Student: The target is an HTH arsR-type domain-containing protein from Marinitoga: MDKYILISNIFKALSNPVRLKIIDIIHKKRCNVSKIIEELNLSQSNISQHLKVLEDAGLIKKTKKDNYVLCEIKYESILETIDNVDYIIEREIEFSRELMKK

The starting binder is a nanobody, numbered sequentially along its chain: QVQLVESGGGLVRPGGSLRLSCAASGSTDDIYVMGWYRQAPGKQRELVARITSGGVPQYADSVKGRFTISRDNAKNAVYLQMNSLKPEDTAVYYCNAGNLLGSLNSYWGQGTQVTVSS

A model of the two together, with the target as the first chain:
Amino acid sequence: MDKYILISNIFKALSNPVRLKIIDIIHKKRCNVSKIIEELNLSQSNISQHLKVLEDAGLIKKTKKDNYVLCEIKYESILETIDNVDYIIEREIEFSRELMKK
Amino acid sequence: QVQLVESGGGLVRPGGSLRLSCAASGSTDDIYVMGWYRQAPGKQRELVARITSGGVPQYADSVKGRFTISRDNAKNAVYLQMNSLKPEDTAVYYCNAGNLLGSLNSYWGQGTQVTVSS
């Protein structure tokens, strides 16, 4: 498979505000799908679709327990990737402020 | 709620060294990024260095090679070793801590003065 396609699929999975919020919830603590639904106040079907996108991209793993499904970050390095984007945003805001100072 | 307490600021001659410390207390479970910003008189606050809970540092170009950031996750503390200090490093240094995507929601310390002067 083309390496650019593999990389692109990871970024496509991250290219959604709801999925970024899901990652933020999961990395703070391992939690079940019901807790993600409750915290985001979205439908079960909506959350399930987003979780499938993240799982298919290899960004989360699901572990089936008795009566619930536990969600975890599969690779901690994805958190570093998200933080790098946040850093870029901060630098762009600072750069724009410098230009407006004349 | 998170409280940040800085220490280690002071007066030092050019070429000298200082070590800043910052400890976080309160609701610290969500902290992902900790770091240091500085503000000199008449200037905007600027990033000096930041480090994630995974230990990945980022530095402003002006301090690369001279400053080293480190972090103790168990103590929720961040440290800035400042070597080869220059007069242009004179500023109030602020500790900052935030969650993932913390550029929009983060906590600030009250600041500690660093003065580099003959």

Tutor: All the structures and binding effects here come from computation rather than measurement.

Student: The first candidate makes the binder swaps D30E, Y32F and R50K. The start has no reliable pose, so its contacts are unknown. What consequence do they have for binding?

Tutor: Predicted binding becomes weaker. This candidate has no reliable pose either, so contacts can't explain why. The start remains the incumbent.

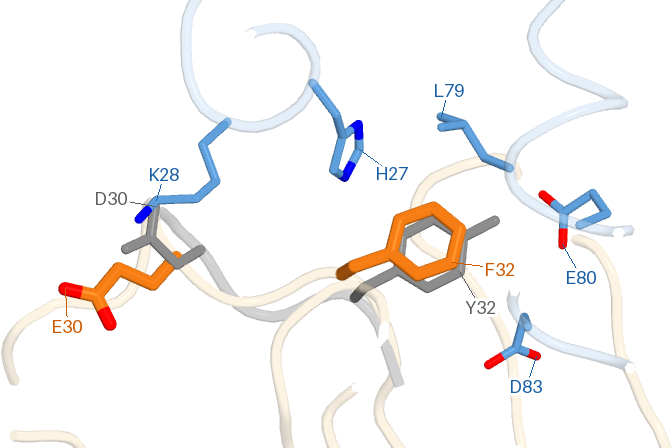
Y32F and D30E near target H27, K28 and E80, with old side chains gray, new ones orange and target residues blue. Throughout, dashed lines are the polar contacts of just the one model drawn; some don't hold up in repeat predictions, and the text doesn't count them.

Student: Is V33Y with L101R, again without known contacts, an upgrade?

Tutor: No, a predicted downgrade. The nanobody still finds no convincing placement, leaving the cause unclear.

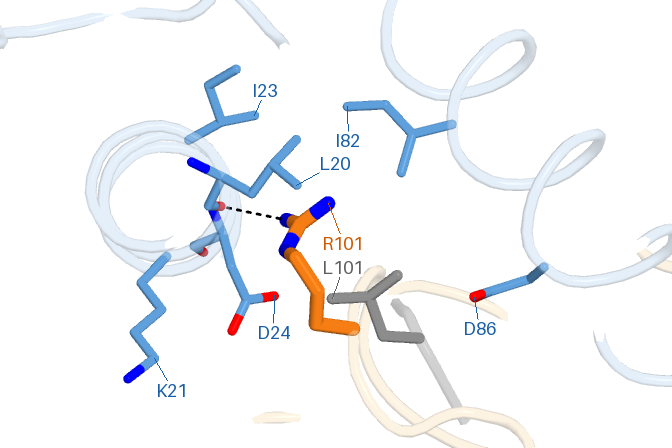
L101R near target D24, I82 and D86.

Student: What's the effect of T52S and Q58R, in CDR2 of the still unplaced start?

Tutor: Positive, as modelled, and a pose emerges. S52 hydrogen-bonds to target E80, while R58 hydrogen-bonds to target N84 and rests against Y87. Arginine's reach and charge may suit this acidic helix, though neither swap is isolated. This becomes the incumbent.

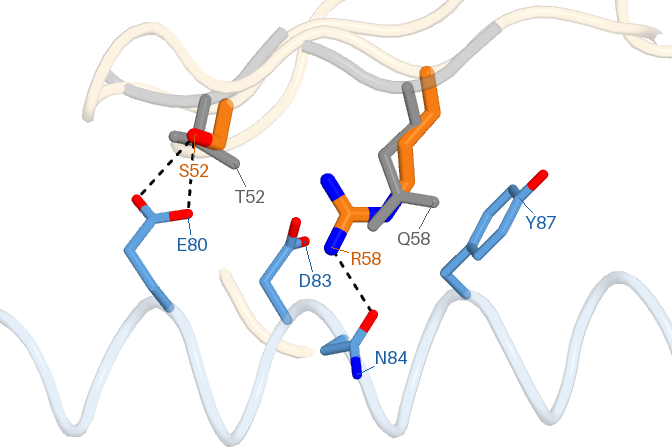
Q58R and T52S near target E80, N84 and Y87.

Student: Next are R50S, R58S and L101R. R50 forms salt bridges with target D83, D86 and E90, R58 bonds to N84, and both lie against Y87. L101 grazes target I82 and D86. What happens to binding?

Tutor: It is predicted to become much weaker, with no dependable pose. Serines probably can't span the gaps the arginines cross, although L101R could also contribute. The incumbent stays.

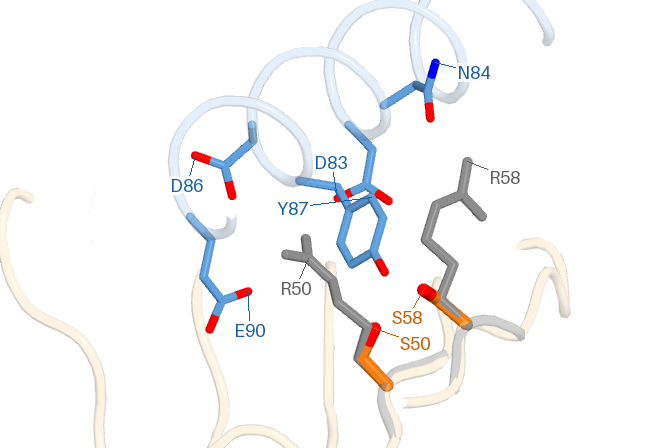
R50S and R58S laid onto the incumbent's pose, near target D83, N84 and Y87.

Student: Is Y32H with V33H and R50I an upgrade? Y32 sits against target H27, L79, E80 and D83, bonding to E80. V33 brushes target D83, and R50 holds its salt bridges.

Tutor: No, a large predicted downgrade, without a clear pose. Isoleucine can't pair with acidic residues, a plausible cause, but the histidines may share the blame.

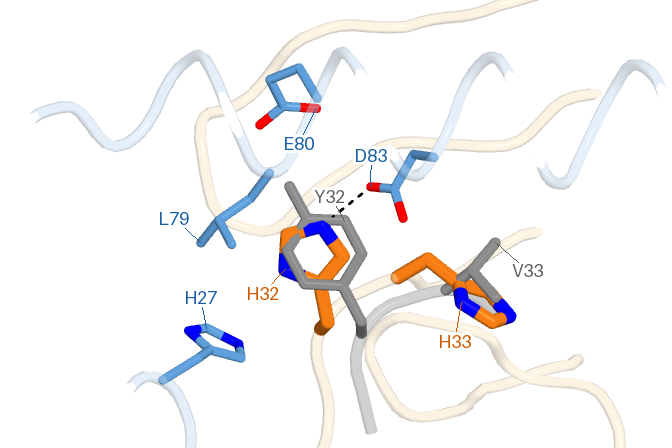
Y32H and V33H near target H27, L79, E80 and D83.

Student: What's the effect of D29E, R58V and G102N? D29 has no stable contact, R58 meets target N84 and Y87, and G102's backbone bonds to target D86.

Tutor: Strongly negative in the prediction, and the placement becomes uncertain. Valine lacks arginine's hydrogen-bonding groups, and replacing glycine may strain CDR3.

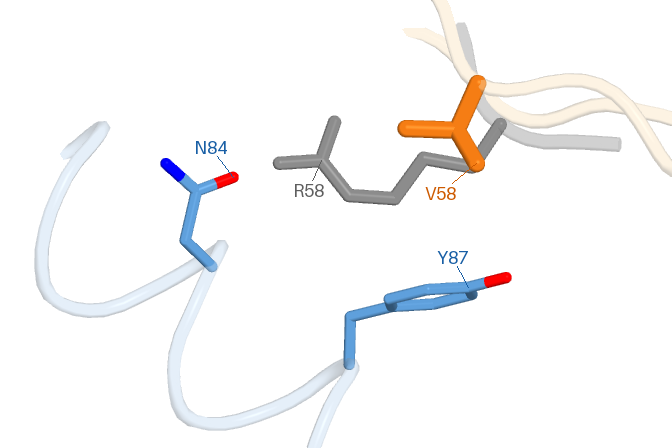
R58V near target N84 and Y87.

Student: Consider T28I, D30I and G98H. Of these binder residues, only D30 has a steady partner, forming a salt bridge with target K28. How does binding change?

Tutor: It is computed to become stronger, making this the incumbent. I30 lies against target H27 and K28, H98 skims target D83 and D86, and I28 has no lasting contact. Binder L100 gains contact with target D83, although R50 loses its bridges to D86 and E90. Nonpolar packing along the lysine's stem may help, but the swaps can't be separated.

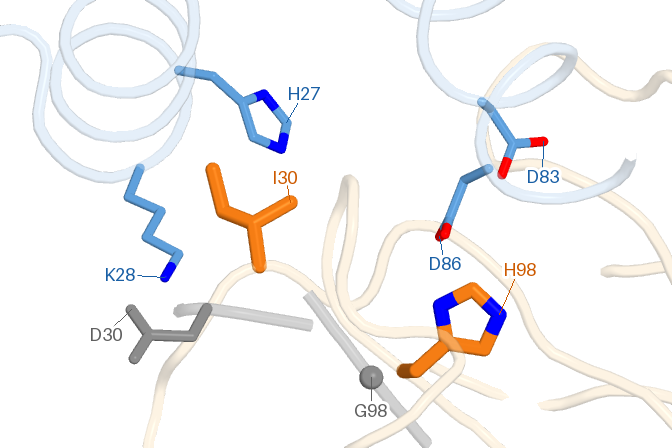
D30I and G98H near target H27, K28, D83 and D86.

Student: Is Y32F with S53Y and L101G an upgrade? Y32 occupies its patch and hydrogen-bonds to target E80, which S53 just reaches. L101 leans on target I82 and D86.

Tutor: Yes, a predicted upgrade, and all are carried forward. F32 keeps target H27, L79 and D83 without the hydrogen bonds, suggesting that the ring matters more than the hydroxyl. Y53 and G101 lightly touch target H27 and D86, respectively, and binder D29 gains a salt bridge to target K29.

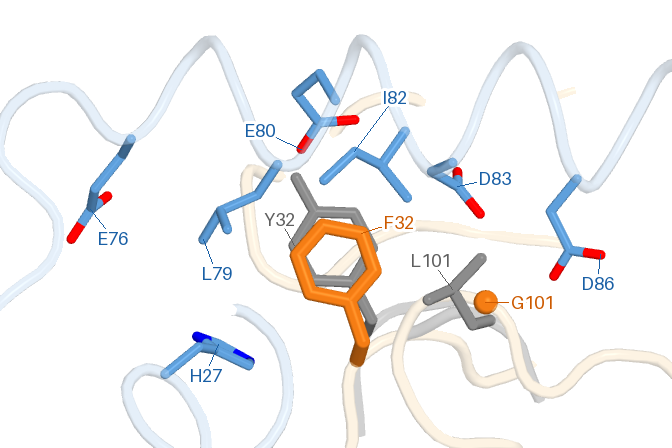
Y32F and L101G near target H27, L79, E80, I82 and D86.

Student: What's the effect of I30Y, R50M and S103H? I30 contacts target H27 and K28, R50 engages target D83 and Y87, and S103 bonds to target D86 through backbone and side chain.

Tutor: Sharply negative, as modelled, with no trustworthy pose. Methionine removes a charge, and the two rings may crowd their sites.

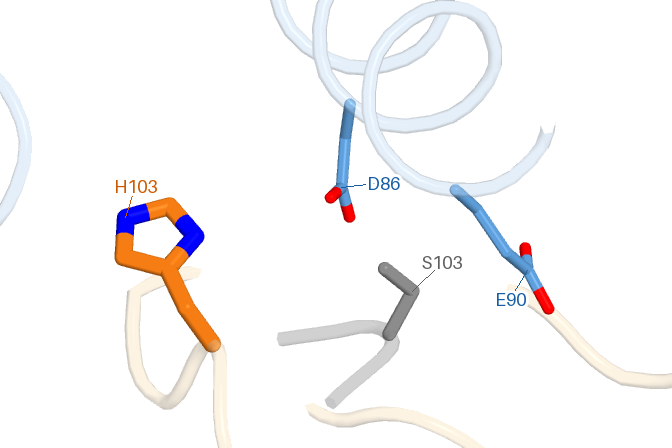
S103H laid onto the incumbent's pose, near target D86 and E90.

Student: What do N99L, L100A and G101T do to binding? L100 nestles among target D24, L79, I82 and D83. N99 only brushes target D24 and K28, and G101 grazes target D86.

Tutor: Expected binding becomes far weaker, and no pose is secure. Alanine probably leaves leucine's space unfilled, though the neighboring swaps could matter too.

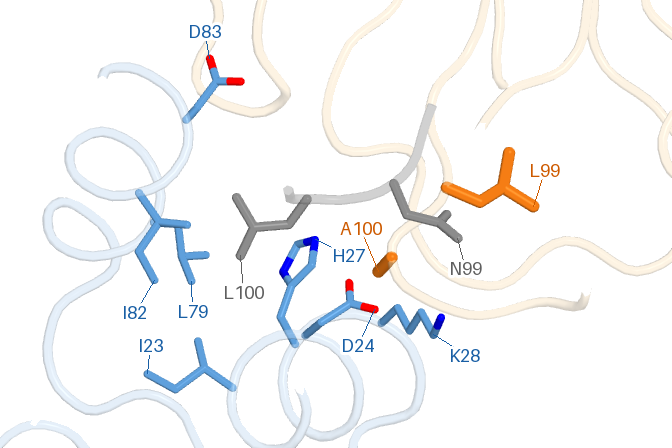
L100A and N99L laid onto the incumbent's pose, near target D24, K28, L79 and I82.

Student: Is F32T with S103N an upgrade? F32 covers target H27, L79 and D83, and S103 bonds to target D86.

Tutor: No, a steep predicted downgrade, lacking a reliable pose. Threonine can't cover what a ring does, and asparagine may misplace serine's hydrogen bond. Either could be responsible.

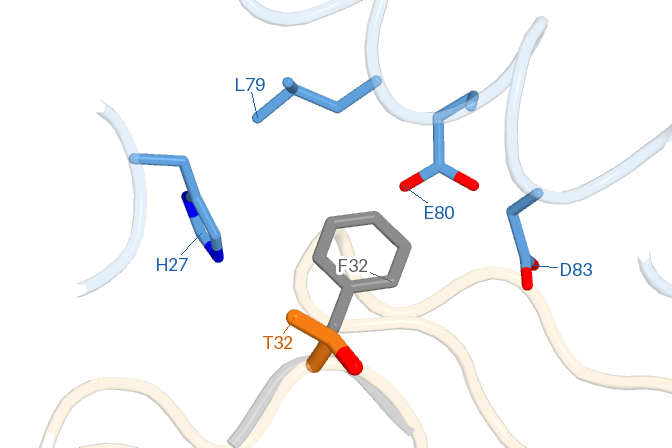
F32T laid onto the incumbent's pose, near target H27, L79 and D83.

Student: N105 makes no consistent contact with the target. What's the effect of N105D alone?

Tutor: Strongly negative, by the prediction. D105 makes none either, but L100 loses target L79 and D83, and G102 loses its bond to D86, even as R50 regains bridges to target D86 and E90. Direct contacts don't explain this. Perhaps the acidic target repels the added charge, shifting CDR3.

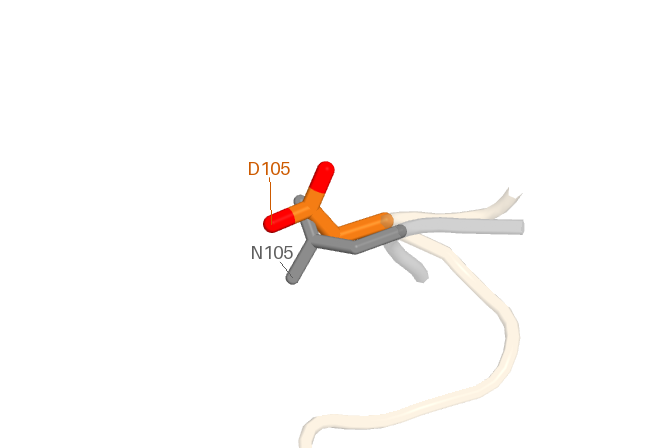
N105D, with no target residue close enough to draw.

Student: And N99Y, where the asparagine only skims target D24 and K28? What follows for binding?

Tutor: Modelled binding becomes stronger, and this is the new incumbent. Y99 settles against target K28, probably because a ring offers the lysine's carbon chain a broad surface. Binder I30 also picks up target R30, and S103 picks up target E90.

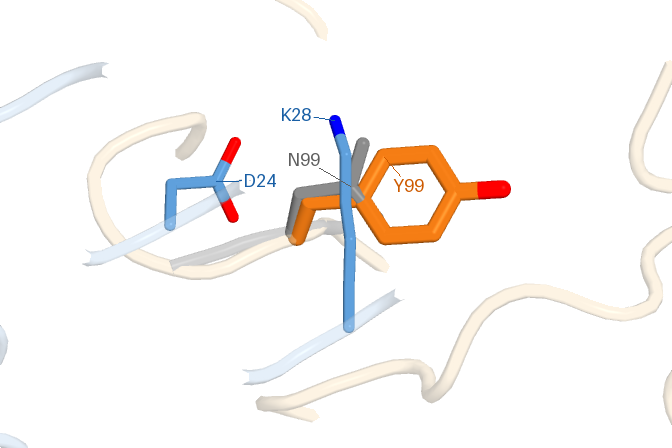
N99Y near target D24 and K28.

Student: Is L100I with L104F an upgrade? L100 contacts target D24, L79, I82 and D83, and L104 rests on target I93.

Tutor: No, a major computed downgrade. F104 keeps target I93. I100 meets target I23, D24 and I82, with a backbone bond to D24, but leaves L79 and D83. G102's bond to target D86 goes too. Isoleucine's branching near the backbone may displace the loop, though L104F isn't cleared.

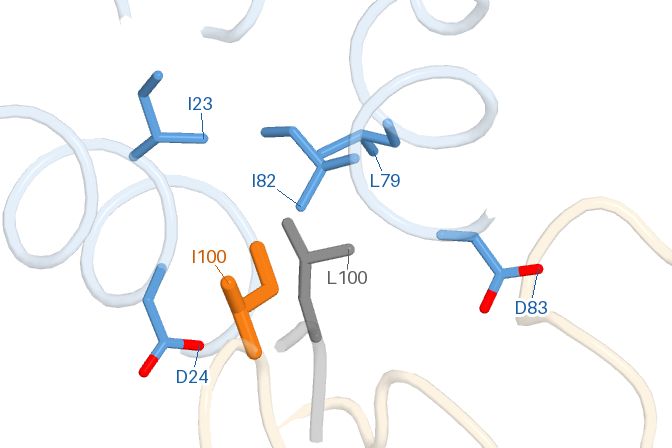
L100I near target I23, D24, L79, I82 and D83.

Student: What's the effect of I30H? I30 lies against target H27, K28 and R30, with a backbone-to-backbone hydrogen bond to K28.

Tutor: Very negative, in the prediction. H30 scarcely reaches target K28, and binder D29 loses target K28 and K29, salt bridge included. The flat, more polar ring apparently can't seat CDR1 as isoleucine does.

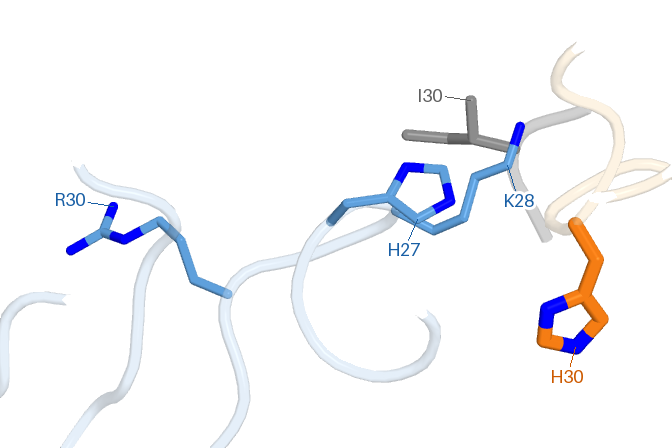
I30H near target H27, K28 and R30.

Student: I30D and G101L restore starting residues. I30 has those same contacts, and G101 grazes target D86. What is the consequence?

Tutor: Predicted binding becomes much weaker. L101 regains target I82 and D86, but D30 has no stable partner, and binder D29 loses its bridge to target K29. As with I30H, losing isoleucine's packing seems the likelier cause.

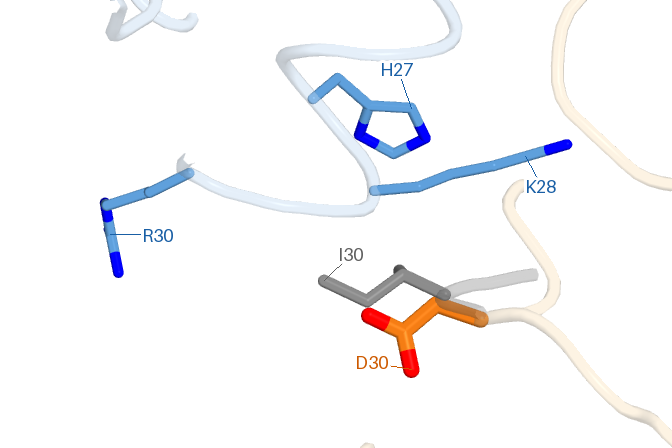
I30D near target H27, K28 and R30.

Student: Is F32Y with S52V an upgrade? F32 touches target H27, L79, E80 and D83, and S52 bonds to that E80.

Tutor: No, a large modelled downgrade, with no credible pose. Earlier incumbents dock with Y32, so suspicion falls more on valine, which lacks serine's hydroxyl.

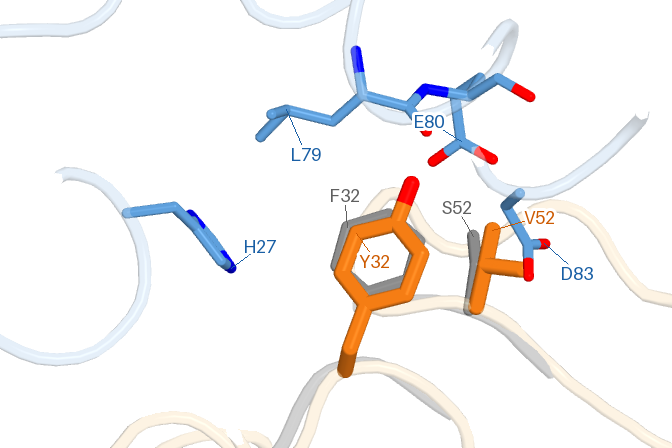
F32Y and S52V laid onto the incumbent's pose, near target H27, L79 and E80.

Student: What's the effect of S52T, Y53G and S103D? S52 bonds to target E80, Y53 rests on target H27, and S103 engages target D86 and E90.

Tutor: Heavily negative, as computed, and the pose is unresolved. Aspartate beside two acids probably meets repulsion, while the lost ring and threonine's extra methyl may add to the cost.

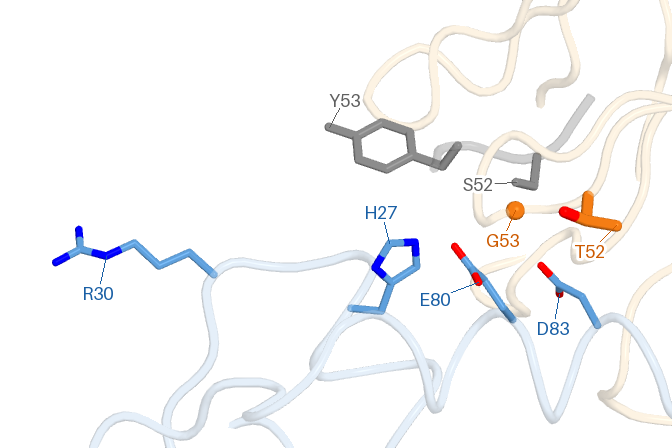
S52T and Y53G near target H27, R30, E80 and D83.

Student: What do I30D and R50F do to binding? I30 lies along target H27, K28 and R30, while R50 pairs with target D83 and leans on Y87.

Tutor: It is expected to become far weaker, with no firm placement. The pair plausibly sacrifices both nonpolar packing and a salt bridge. The incumbent stays.

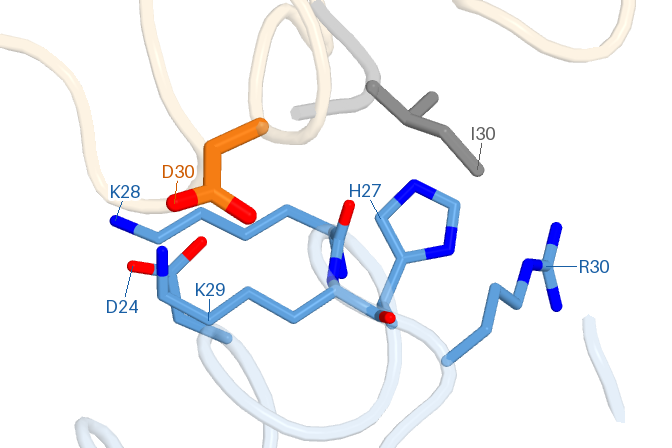
I30D laid onto the incumbent's pose, near target H27, K28 and R30.

Student: Which design comes out best overall?

Tutor: The incumbent carrying T28I, D30I, Y32F, T52S, S53Y, Q58R, G98H, N99Y and L101G. It has a confidently modelled interface and is predicted to bind far better than the start: QVQLVESGGGLVRPGGSLRLSCAASGSIDIIFVMGWYRQAPGKQRELVARISYGGVPRYADSVKGRFTISRDNAKNAVYLQMNSLKPEDTAVYYCNAHYLGGSLNSYWGQGTQVTVSS

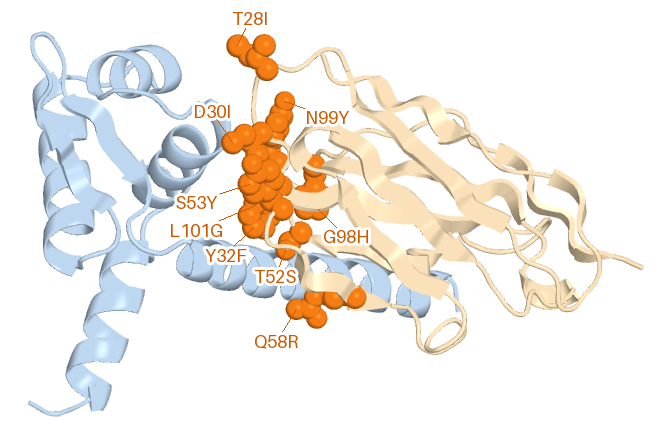
The final complex, with the target pale blue, the binder pale orange and side chains that differ from the start as orange spheres.

Student: So what does this target want from a binder?

Tutor: Around target H27 and K28, the predictions favor packing, with isoleucine at binder position 30 and tyrosine at 99, both supported by single swaps. They also favor an aromatic ring at 32 and leucine at 100, against target L79 and D83.

Along the acidic helix, they favor positive charges and small hydrogen-bonding residues: R50 for target D83, R58 for N84 and Y87, S52 for E80, and the G102 backbone and S103 for D86. These preferences, like those at 32 and 100, rest on combined swaps and are less certain.

The predictions argue against removing those arginines, shrinking or reshaping the packing residues, and adding negative charge around binder positions 103 to 105. Extra salt bridges don't appear to make up for a poorly seated CDR3.